# Designing a minibinder for a Flavobacteriaceae DUF2442 domain-containing protein

Target sequence: MNTVVDSNIKINKVFFRDEKVFFDLEDGREIGAPLKWYPKLLNASEKERLNFSISPSGYGVHWKELDEDLSAYGMLHYNQELNTQSR

Starting binder, 94 residues: MKELLRKLIKIVEKYIAQPKPKVLDLVDEVYKTLKEGEAEELRKGGISPTMIAIAKIFKDFLEEIGLHIHSSDKKKKEVFRKFANRLKALLAQQ

The two are predicted to dock like this:
Amino acid sequence: MNTVVDSNIKINKVFFRDEKVFFDLEDGREIGAPLKWYPKLLNASEKERLNFSISPSGYGVHWKELDEDLSAYGMLHYNQELNTQSR
Amino acid sequence: MKELLRKLIKIVEKYIAQPKPKVLDLVDEVYKTLKEGEAEELRKGGISPTMIAIAKIFKDFLEEIGLHIHSSDKKKKEVFRKFANRLKALLAQQ
């Protein structure tokens, strides 16, 4: 890990529990958010939810089949007005 | 360091020119390029103040674009242009 470019907000692991999505971060934190913030994940099957890739930088997670992207920064600083999607 | 800045600016401009603003792809390409530049500086004996400044600009971009992952394509590209403009301003100081 290089200290100048890298930060402690890097995603190592993604998992789902109790109607929430969680990220394990490289610095040891576990952060989570309600799935209701992310309707595409809320309405997805377990198989679809588990079909993700973590970006090389650790900044975000792609669910290409669902056309959904999340970031650790966005989860930590969630603002419903900025993150609302029409469904 | 001018070479690194020019390369970074070209990357960001490539993503601005694309029909869809692929945020995570842009982030990852910039990240890889910065890691390569950092590795080169470490081989030469240390991290320059310019590399620190680039890292700060990138960090500010990550914070701003993270709030807009689900915003319009226009807004995402606006944030991309702000990032490119800050890199250009730094290049001009070099």
């Amino acid at each position: 890990m290089n200290t100048v470019v890298d930060s402690n907000i890097k995603i190592n692991k993604v998992f789902f529990r109790d109607e929430k999505v969680f990220f394990d971060l490289e610095d040891g934190r576990e952060i989570g958010a309600p799935l209701k913030w992310y309707p595409k994940l809320l309405n997805a099957s377990e198989k679809e939810r588990l079909n993700f890739s973590i970006s090389p930088s650790g900044y975000g997670v792609h669910w290409k089949e669902l056309d959904e992207d999340l970031s650790a920064y966005g989860m930590l600083h969630y603002n419903q007005e900025l993150n609302t999607q029409s469904r | 360091m001018k070479e690194l800045l020019r390369k970074l600016i070209k990357i960001v401009e490539k993503y601005i020119a694309q029909p869809k603003p692929k945020v995570l792809d842009l982030v990852d390409e910039v990240y890889k390029t910065l890691k390569e530049g950092e590795a080169e500086e470490l081989r030469k004996g240390g991290i320059s103040p310019t590399m620190i400044a680039i890292a700060k600009i990138f960090k500010d971009f990550l914070e701003e674009i993270g709030l807009h992952i689900h915003s319009s394509d226009k807004k995402k590209k606006e944030v991309f242009r702000k990032f490119a403009n800050r890199l250009k301003a730094l290049l001009a100081q070099q």

The site on this DUF2442 protein centres on a loop carrying Pro56, Ser57 and Tyr59. It extends to strand residues Gly60–His62, Glu68 and Asp69, to Tyr73 in a helix, and to the N-terminal segment. The binder meets it mainly with helices 2 and 3 and the following loop.

All structures and binding outcomes here are computed, and none is measured. Each step mutates the incumbent, meaning the best design so far, and only improvements are carried forward. Residues below belong to the binder unless identified as the target's.

## Step 1: Leu24Phe, Glu63Lys, Ser71Asn

When Leu24Phe, Glu63Lys and Ser71Asn are applied, binding is expected to weaken. In helix 2, Phe24 keeps leucine's partners, target Tyr59–His62 and Asp69. In helix 3, Lys63 still lies against target Tyr73, while loop residue Asn71 only grazes the target. These similar contacts leave the loss unexplained.

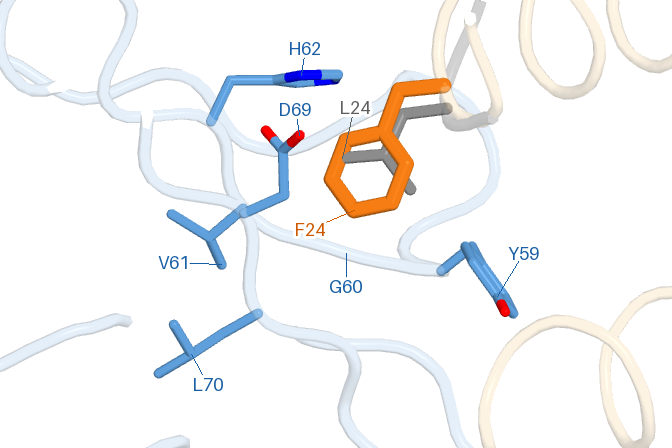
Leu24Phe beside target Tyr59–His62 and Asp69, with the old side chain gray, the new one orange and target residues blue. Each close-up shows one of several predicted models, with close polar atoms joined by dashes; some don't hold up in repeat predictions, and the text doesn't count them.

## Step 2: Leu24Phe, His70Lys, Lys74Arg

Evaluated with Leu24Phe, His70Lys and Lys74Arg, the binder is predicted to bind more weakly than the incumbent. Phe24 loses target His62. Loop residue Lys70 forms a salt bridge with target Glu68 but lacks histidine's hydrogen bond to the target Asp69 backbone. Arg74, in helix 4, makes no lasting contact. The new charge pair apparently cannot offset the losses.

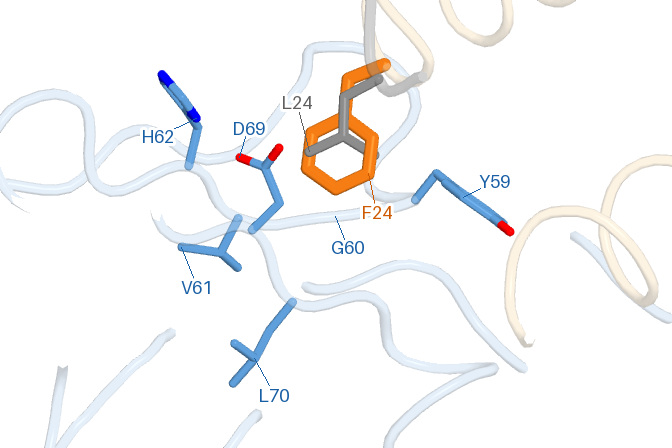
Leu24Phe with target Tyr59–His62, Asp69 and Leu70.

## Step 3: Asp28Arg, Ala55Met

Once Asp28Arg and Ala55Met are introduced, the modelled interaction weakens sharply, and the binder cannot be placed reliably. In the incumbent, Asp28 in helix 2 hydrogen-bonds to the side chain and backbone of target Ser57, and Ala55 in helix 3 touches target Val4. Arginine cannot accept hydrogen bonds as aspartate does, a plausible cause, though methionine's bulk may contribute.

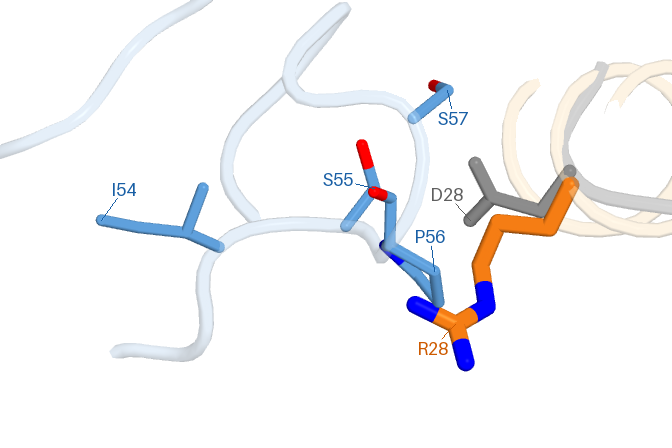
Asp28Arg laid onto the earlier design's pose, beside target Ile54–Ser57.

## Step 4: Lys32Phe, Phe58Val

With Lys32Phe and Phe58Val on the binder, predicted affinity increases relative to the incumbent. Where Lys32 has no stable partner, Phe32 reaches from helix 2 to target Pro56 and Ser57. Aromatic rings pack well against proline, which may outweigh Tyr31 losing its hydrogen bond to target Asp6. Position 58 in helix 3 has no lasting contact either way, but could act indirectly. Both mutations are kept.

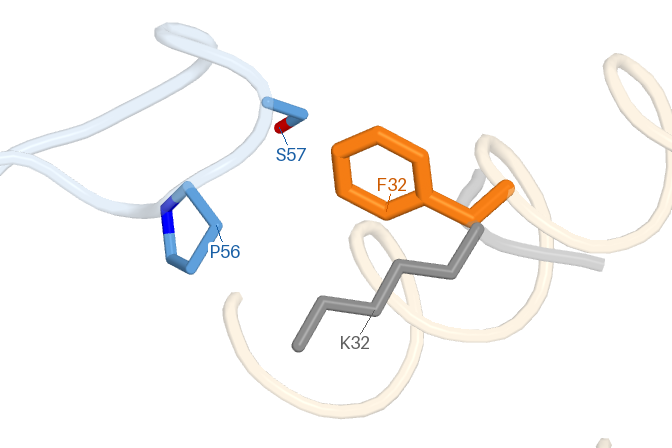
Lys32Phe with target Pro56 and Ser57.

## Step 5: Asp25Gln, Val27Leu

In the modelled complex, the variant with Asp25Gln and Val27Leu binds less favorably than the incumbent. Both lie in helix 2. Gln25 gives up a faint contact with target His62. Leu27 still meets target Tyr59, but Leu62 stops packing against that ring, suggesting that the larger side chain disturbs a shared fit.

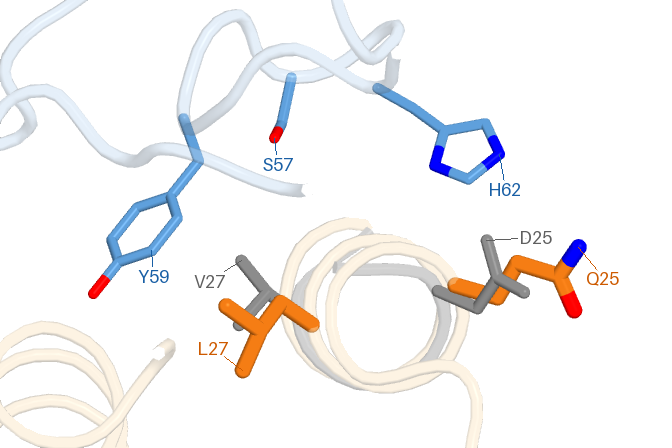
Val27Leu and Asp25Gln with target Ser57, Tyr59 and His62.

## Step 6: Leu24His, Phe32Gln, Glu38Tyr

When Leu24His, Phe32Gln and Glu38Tyr are applied, binding is expected to weaken greatly, with no dependable arrangement of the complex. Polar groups replace Leu24, which lies along target Tyr59–His62, and Phe32, which covers target Pro56. Lost hydrophobic packing is a likely cost. Glu38, further along helix 2, has only glancing contacts to lose.

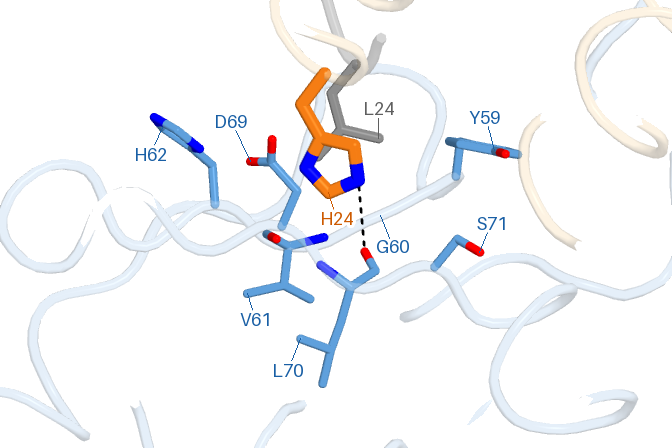
Leu24His with target Tyr59–His62 and Asp69–Ser71.

## Step 7: Tyr31Gln, Ile47Tyr, Ala55Phe

Evaluated with Tyr31Gln, Ile47Tyr and Ala55Phe, the binder is predicted to bind more weakly than the incumbent. Position 31 trades a hydrogen bond to target Lys10 for one to target Asn8. Despite their size, Tyr47 in a loop and Phe55 lose target Met1 and Thr3, respectively. Phe32 also leaves target Pro56 and Ser57, so reduced packing may explain the decline.

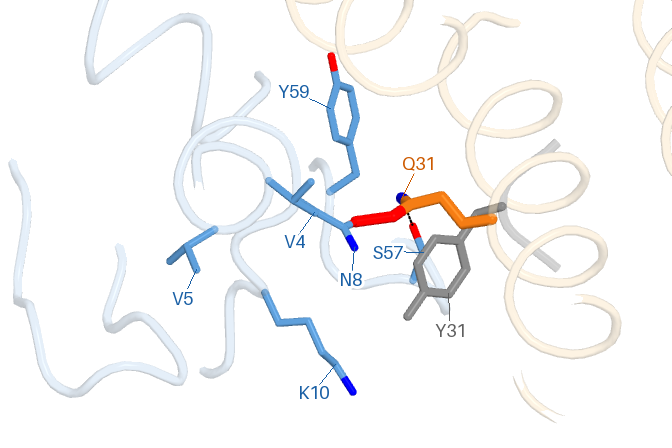
Tyr31Gln with target Asn8, Lys10 and Ser57.

## Step 8: Leu24Phe, Ile69Ala, His70Asp

Once Leu24Phe, Ile69Ala and His70Asp are introduced, the computed interaction weakens severely. Phe24 exchanges target His62 for target Leu70. In the loop, Ala69 loses most of isoleucine's packing against target Asp69 and Leu70. Asp70 drops histidine's hydrogen bonds and puts negative charge near target Glu68 and Asp69. Lost packing and repulsion could both contribute.

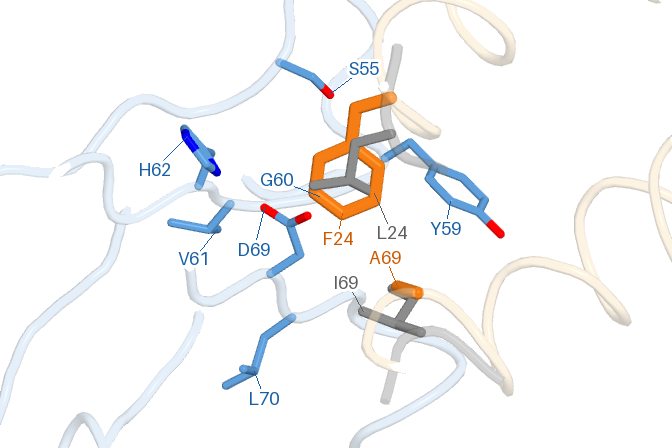
Leu24Phe and Ile69Ala with target Tyr59–His62, Asp69 and Leu70.

## Step 9: Gly66Asn, His70Gln

With Gly66Asn and His70Gln on the binder, predicted affinity falls far below the incumbent's, and the binding position becomes uncertain. In the incumbent, the backbone of Gly66 in helix 3 hydrogen-bonds to target Tyr59 and Ser71, an approach that may leave no room for a side chain. His70's bonds, including those to target Glu68 and Asn83, are also at stake.

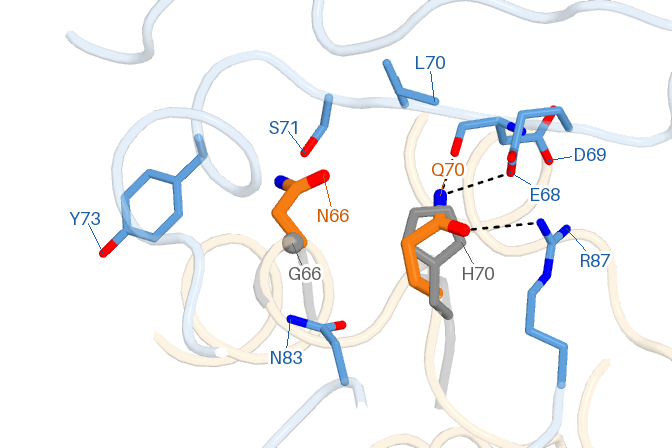
His70Gln and Gly66Asn with target Glu68–Ser71, Tyr73 and Asn83.

## Step 10: Val27Glu, Phe32Ser, Ser71Asn

Modelled with the target, the variant with Val27Glu, Phe32Ser and Ser71Asn binds far less favorably than the incumbent. No trustworthy complex emerges, so only the old contacts offer clues. Glu27 would put charge where valine meets target Tyr59, and Ser32 lacks a ring to cover target Pro56. Ser71 has little contact to lose.

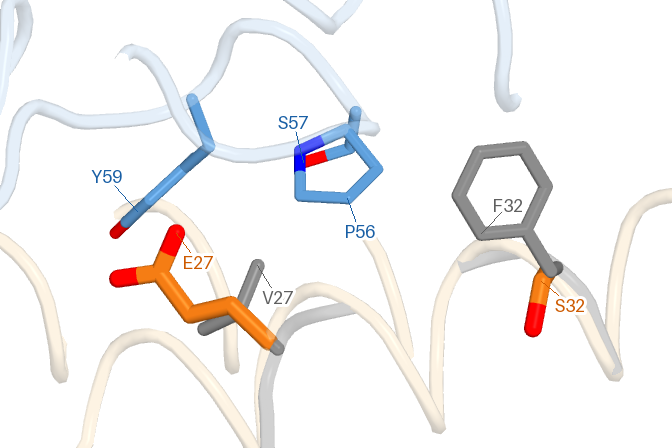
Val27Glu and Phe32Ser laid onto the earlier design's pose, beside target Pro56, Ser57 and Tyr59.

## Step 11: Leu24Gln, Tyr31Ser

When Leu24Gln and Tyr31Ser are applied, binding is expected to weaken drastically, leaving the binder's placement in doubt. Glutamine probably suits leucine's close-packed site poorly, and serine is likely too short to reproduce tyrosine's hydrogen bond to target Lys10.

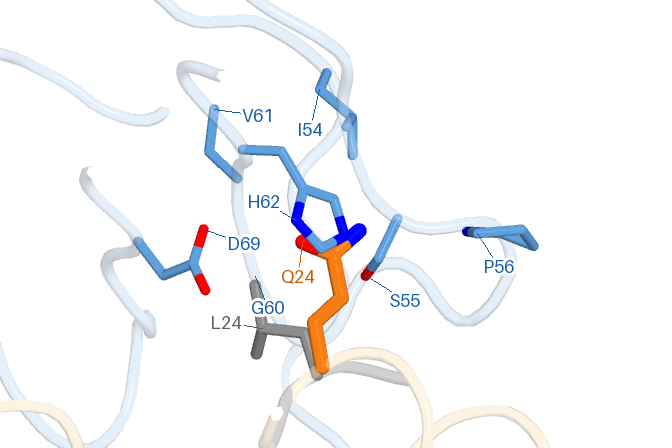
Leu24Gln laid onto the earlier design's pose, beside target Gly60–His62 and Asp69.

## Step 12: Leu24Met, Ser72Ala

Evaluated with Leu24Met and Ser72Ala, the binder is predicted to bind more weakly than the incumbent. Met24 loses target Val61 and His62, and Ile69 loses target Leu70. Loop position 72 just brushes target Ser86 either way. This suggests that leucine's branched shape matters as well as its hydrophobicity.

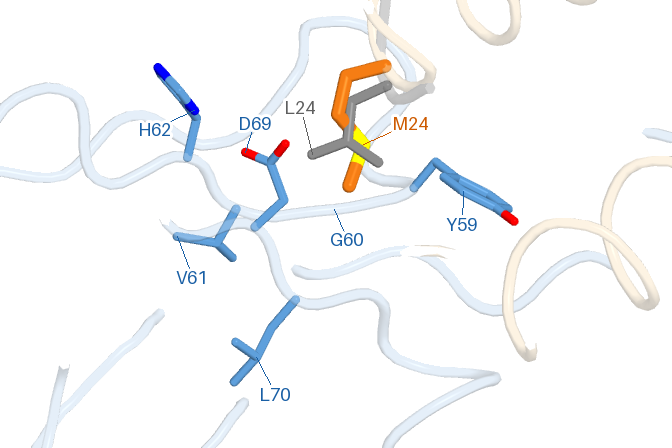
Leu24Met with target Tyr59–His62, Asp69 and Leu70.

## Step 13: Glu38Asn, Leu62Pro, Glu63Arg

Once Glu38Asn, Leu62Pro and Glu63Arg are introduced, the modelled interaction weakens. Pro62 and Arg63 retain target Tyr59 and Tyr73, respectively, while Asn38 has no regular partner. However, the binder shifts: Asp28 hydrogen-bonds to target His62 instead of target Ser57, and Asp25 approaches the like-charged target Asp69. Proline may drive this by distorting helix 3.

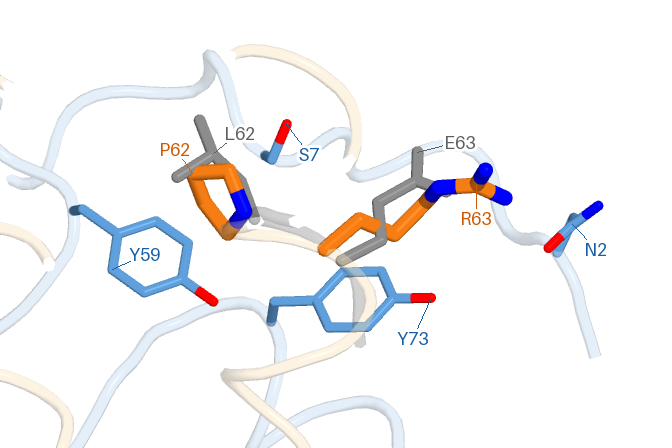
Leu62Pro and Glu63Arg with target Tyr59 and Tyr73.

## Step 14: Tyr31Thr, Ile65Asn

With Tyr31Thr and Ile65Asn on the binder, predicted affinity drops steeply relative to the incumbent. Thr31 keeps target Ser57 but loses target Lys10. Asp28 again gives up its bonds to target Ser57, and Asp25 nears target Asp69. Position 65 in helix 3 only skims target Tyr59, so any harm from asparagine may arise within the binder's own packing.

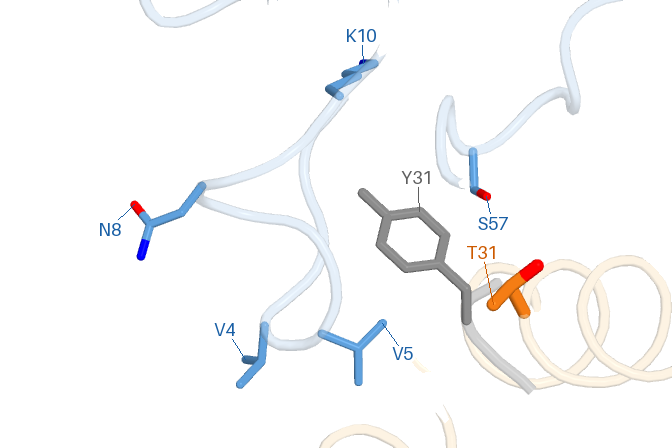
Tyr31Thr with target Asn8, Lys10 and Ser57.

## Step 15: Leu34Val, His70Glu, Asn85Glu

In the modelled complex, the variant with Leu34Val, His70Glu and Asn85Glu binds more favorably than the incumbent. Val34 in helix 2 grazes target Val5, and Glu85 in helix 4 has no lasting contact. Glu70 rests against target Tyr38 and Leu70, but loses histidine's hydrogen bonds and sits near the like-charged target Glu68. The contacts do not readily explain the gain. All three mutations are kept.

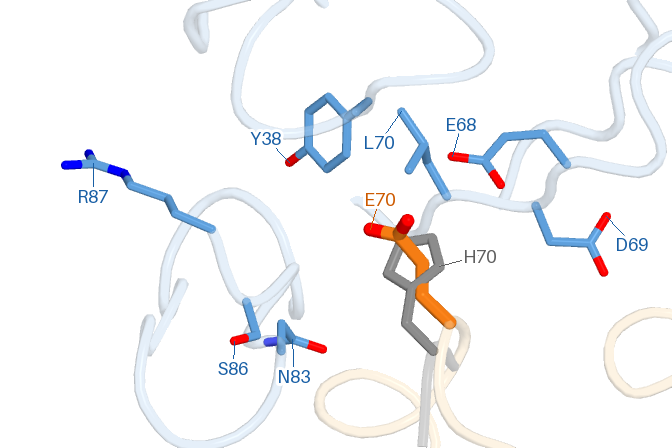
His70Glu with target Tyr38, Glu68, Leu70 and Asn83.

## Step 16: Ile47Leu, Arg86Lys

When Ile47Leu and Arg86Lys are applied, binding is expected to strengthen. Leu47 lightly touches target Thr3, while Lys86 in helix 4 has no stable target partner. Val34 gains target Val4 and Lys59 gains target Ser7, although Tyr31's bond to target Lys10 and Lys35's salt bridge to target Asp6 disappear. Better packing against the target's N-terminal segment may be responsible. Both mutations are kept.

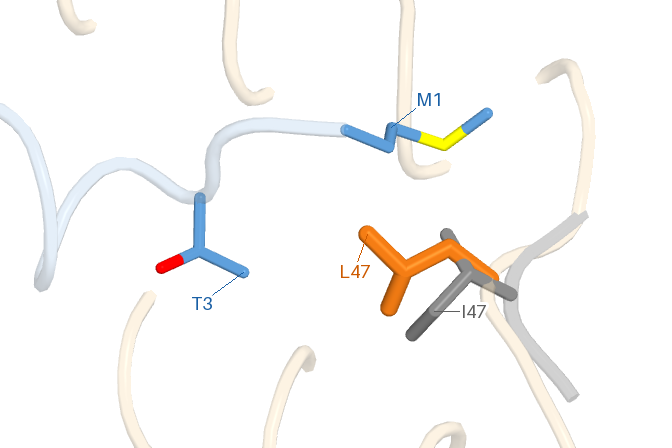
Ile47Leu with target Met1 and Thr3.

## Step 17: Ile16Leu, Glu63Lys, Glu70Tyr

Evaluated with Ile16Leu, Glu63Lys and Glu70Tyr, the binder is predicted to bind much more weakly than the incumbent. Tyr70 adds contacts with target Asn83 and Arg87, but Lys63 loses target Tyr73, and contacts with the target's N-terminal segment rearrange. Leu16 in helix 1 stays outside the interface. The peripheral gains may come at the expense of the helices' fit.

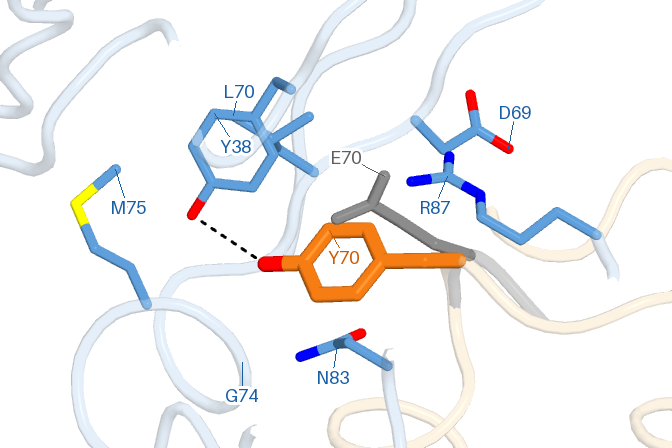
Glu70Tyr with target Tyr38, Leu70, Asn83 and Arg87.

## The resulting design

The overall best comes from step 16 and is predicted to bind far better than the starting binder, with a confidently modelled interface. It carries Lys32Phe, Leu34Val, Ile47Leu, Phe58Val, His70Glu, Asn85Glu and Arg86Lys.

Final sequence: MKELLRKLIKIVEKYIAQPKPKVLDLVDEVYFTVKEGEAEELRKGGLSPTMIAIAKIVKDFLEEIGLHIESSDKKKKEVFRKFAEKLKALLAQQ

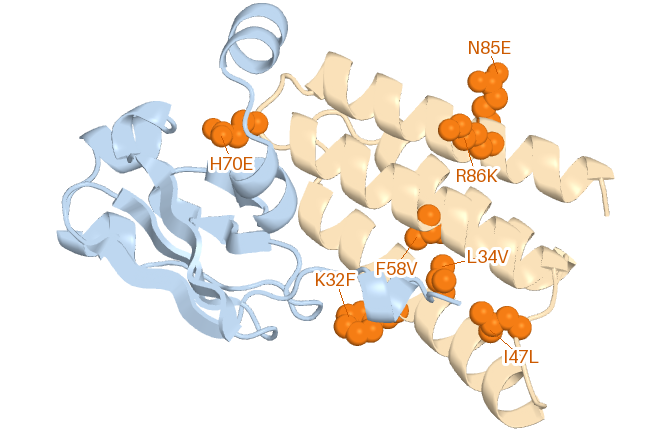
The whole final complex, with the target pale blue, the binder pale orange and side chains that differ from the start as orange spheres.

## What this target wants from a binder

Every step combines mutations, so preferences at single positions are inferences. The predictions favor nonpolar packing around the target's central loop: Leu24 along target Tyr59–His62, Val27 and Leu62 against target Tyr59, and aromatic Phe32 over target Pro56. They also favor Asp28 as a hydrogen-bond acceptor for target Ser57, a large aromatic Tyr31, and Gly66 for close backbone contact.

Around this core, compact Val34 and Val58 meet target Val4, Glu63 and Leu67 meet target Tyr73, and hydrophobic Ile69 covers target Asp69–Ser71. Position 70 follows no simple charge rule: glutamate appears in an improved design, whereas lysine, aspartate, glutamine and tyrosine appear in poorer ones.

The predictions argue against replacing Leu24, even with phenylalanine or methionine, and against polar residues at 27, 32 or 65. They also disfavor smaller side chains at 31 or 69, added bulk at 55 or 66, positive charge at 28 or 63, and proline at 62.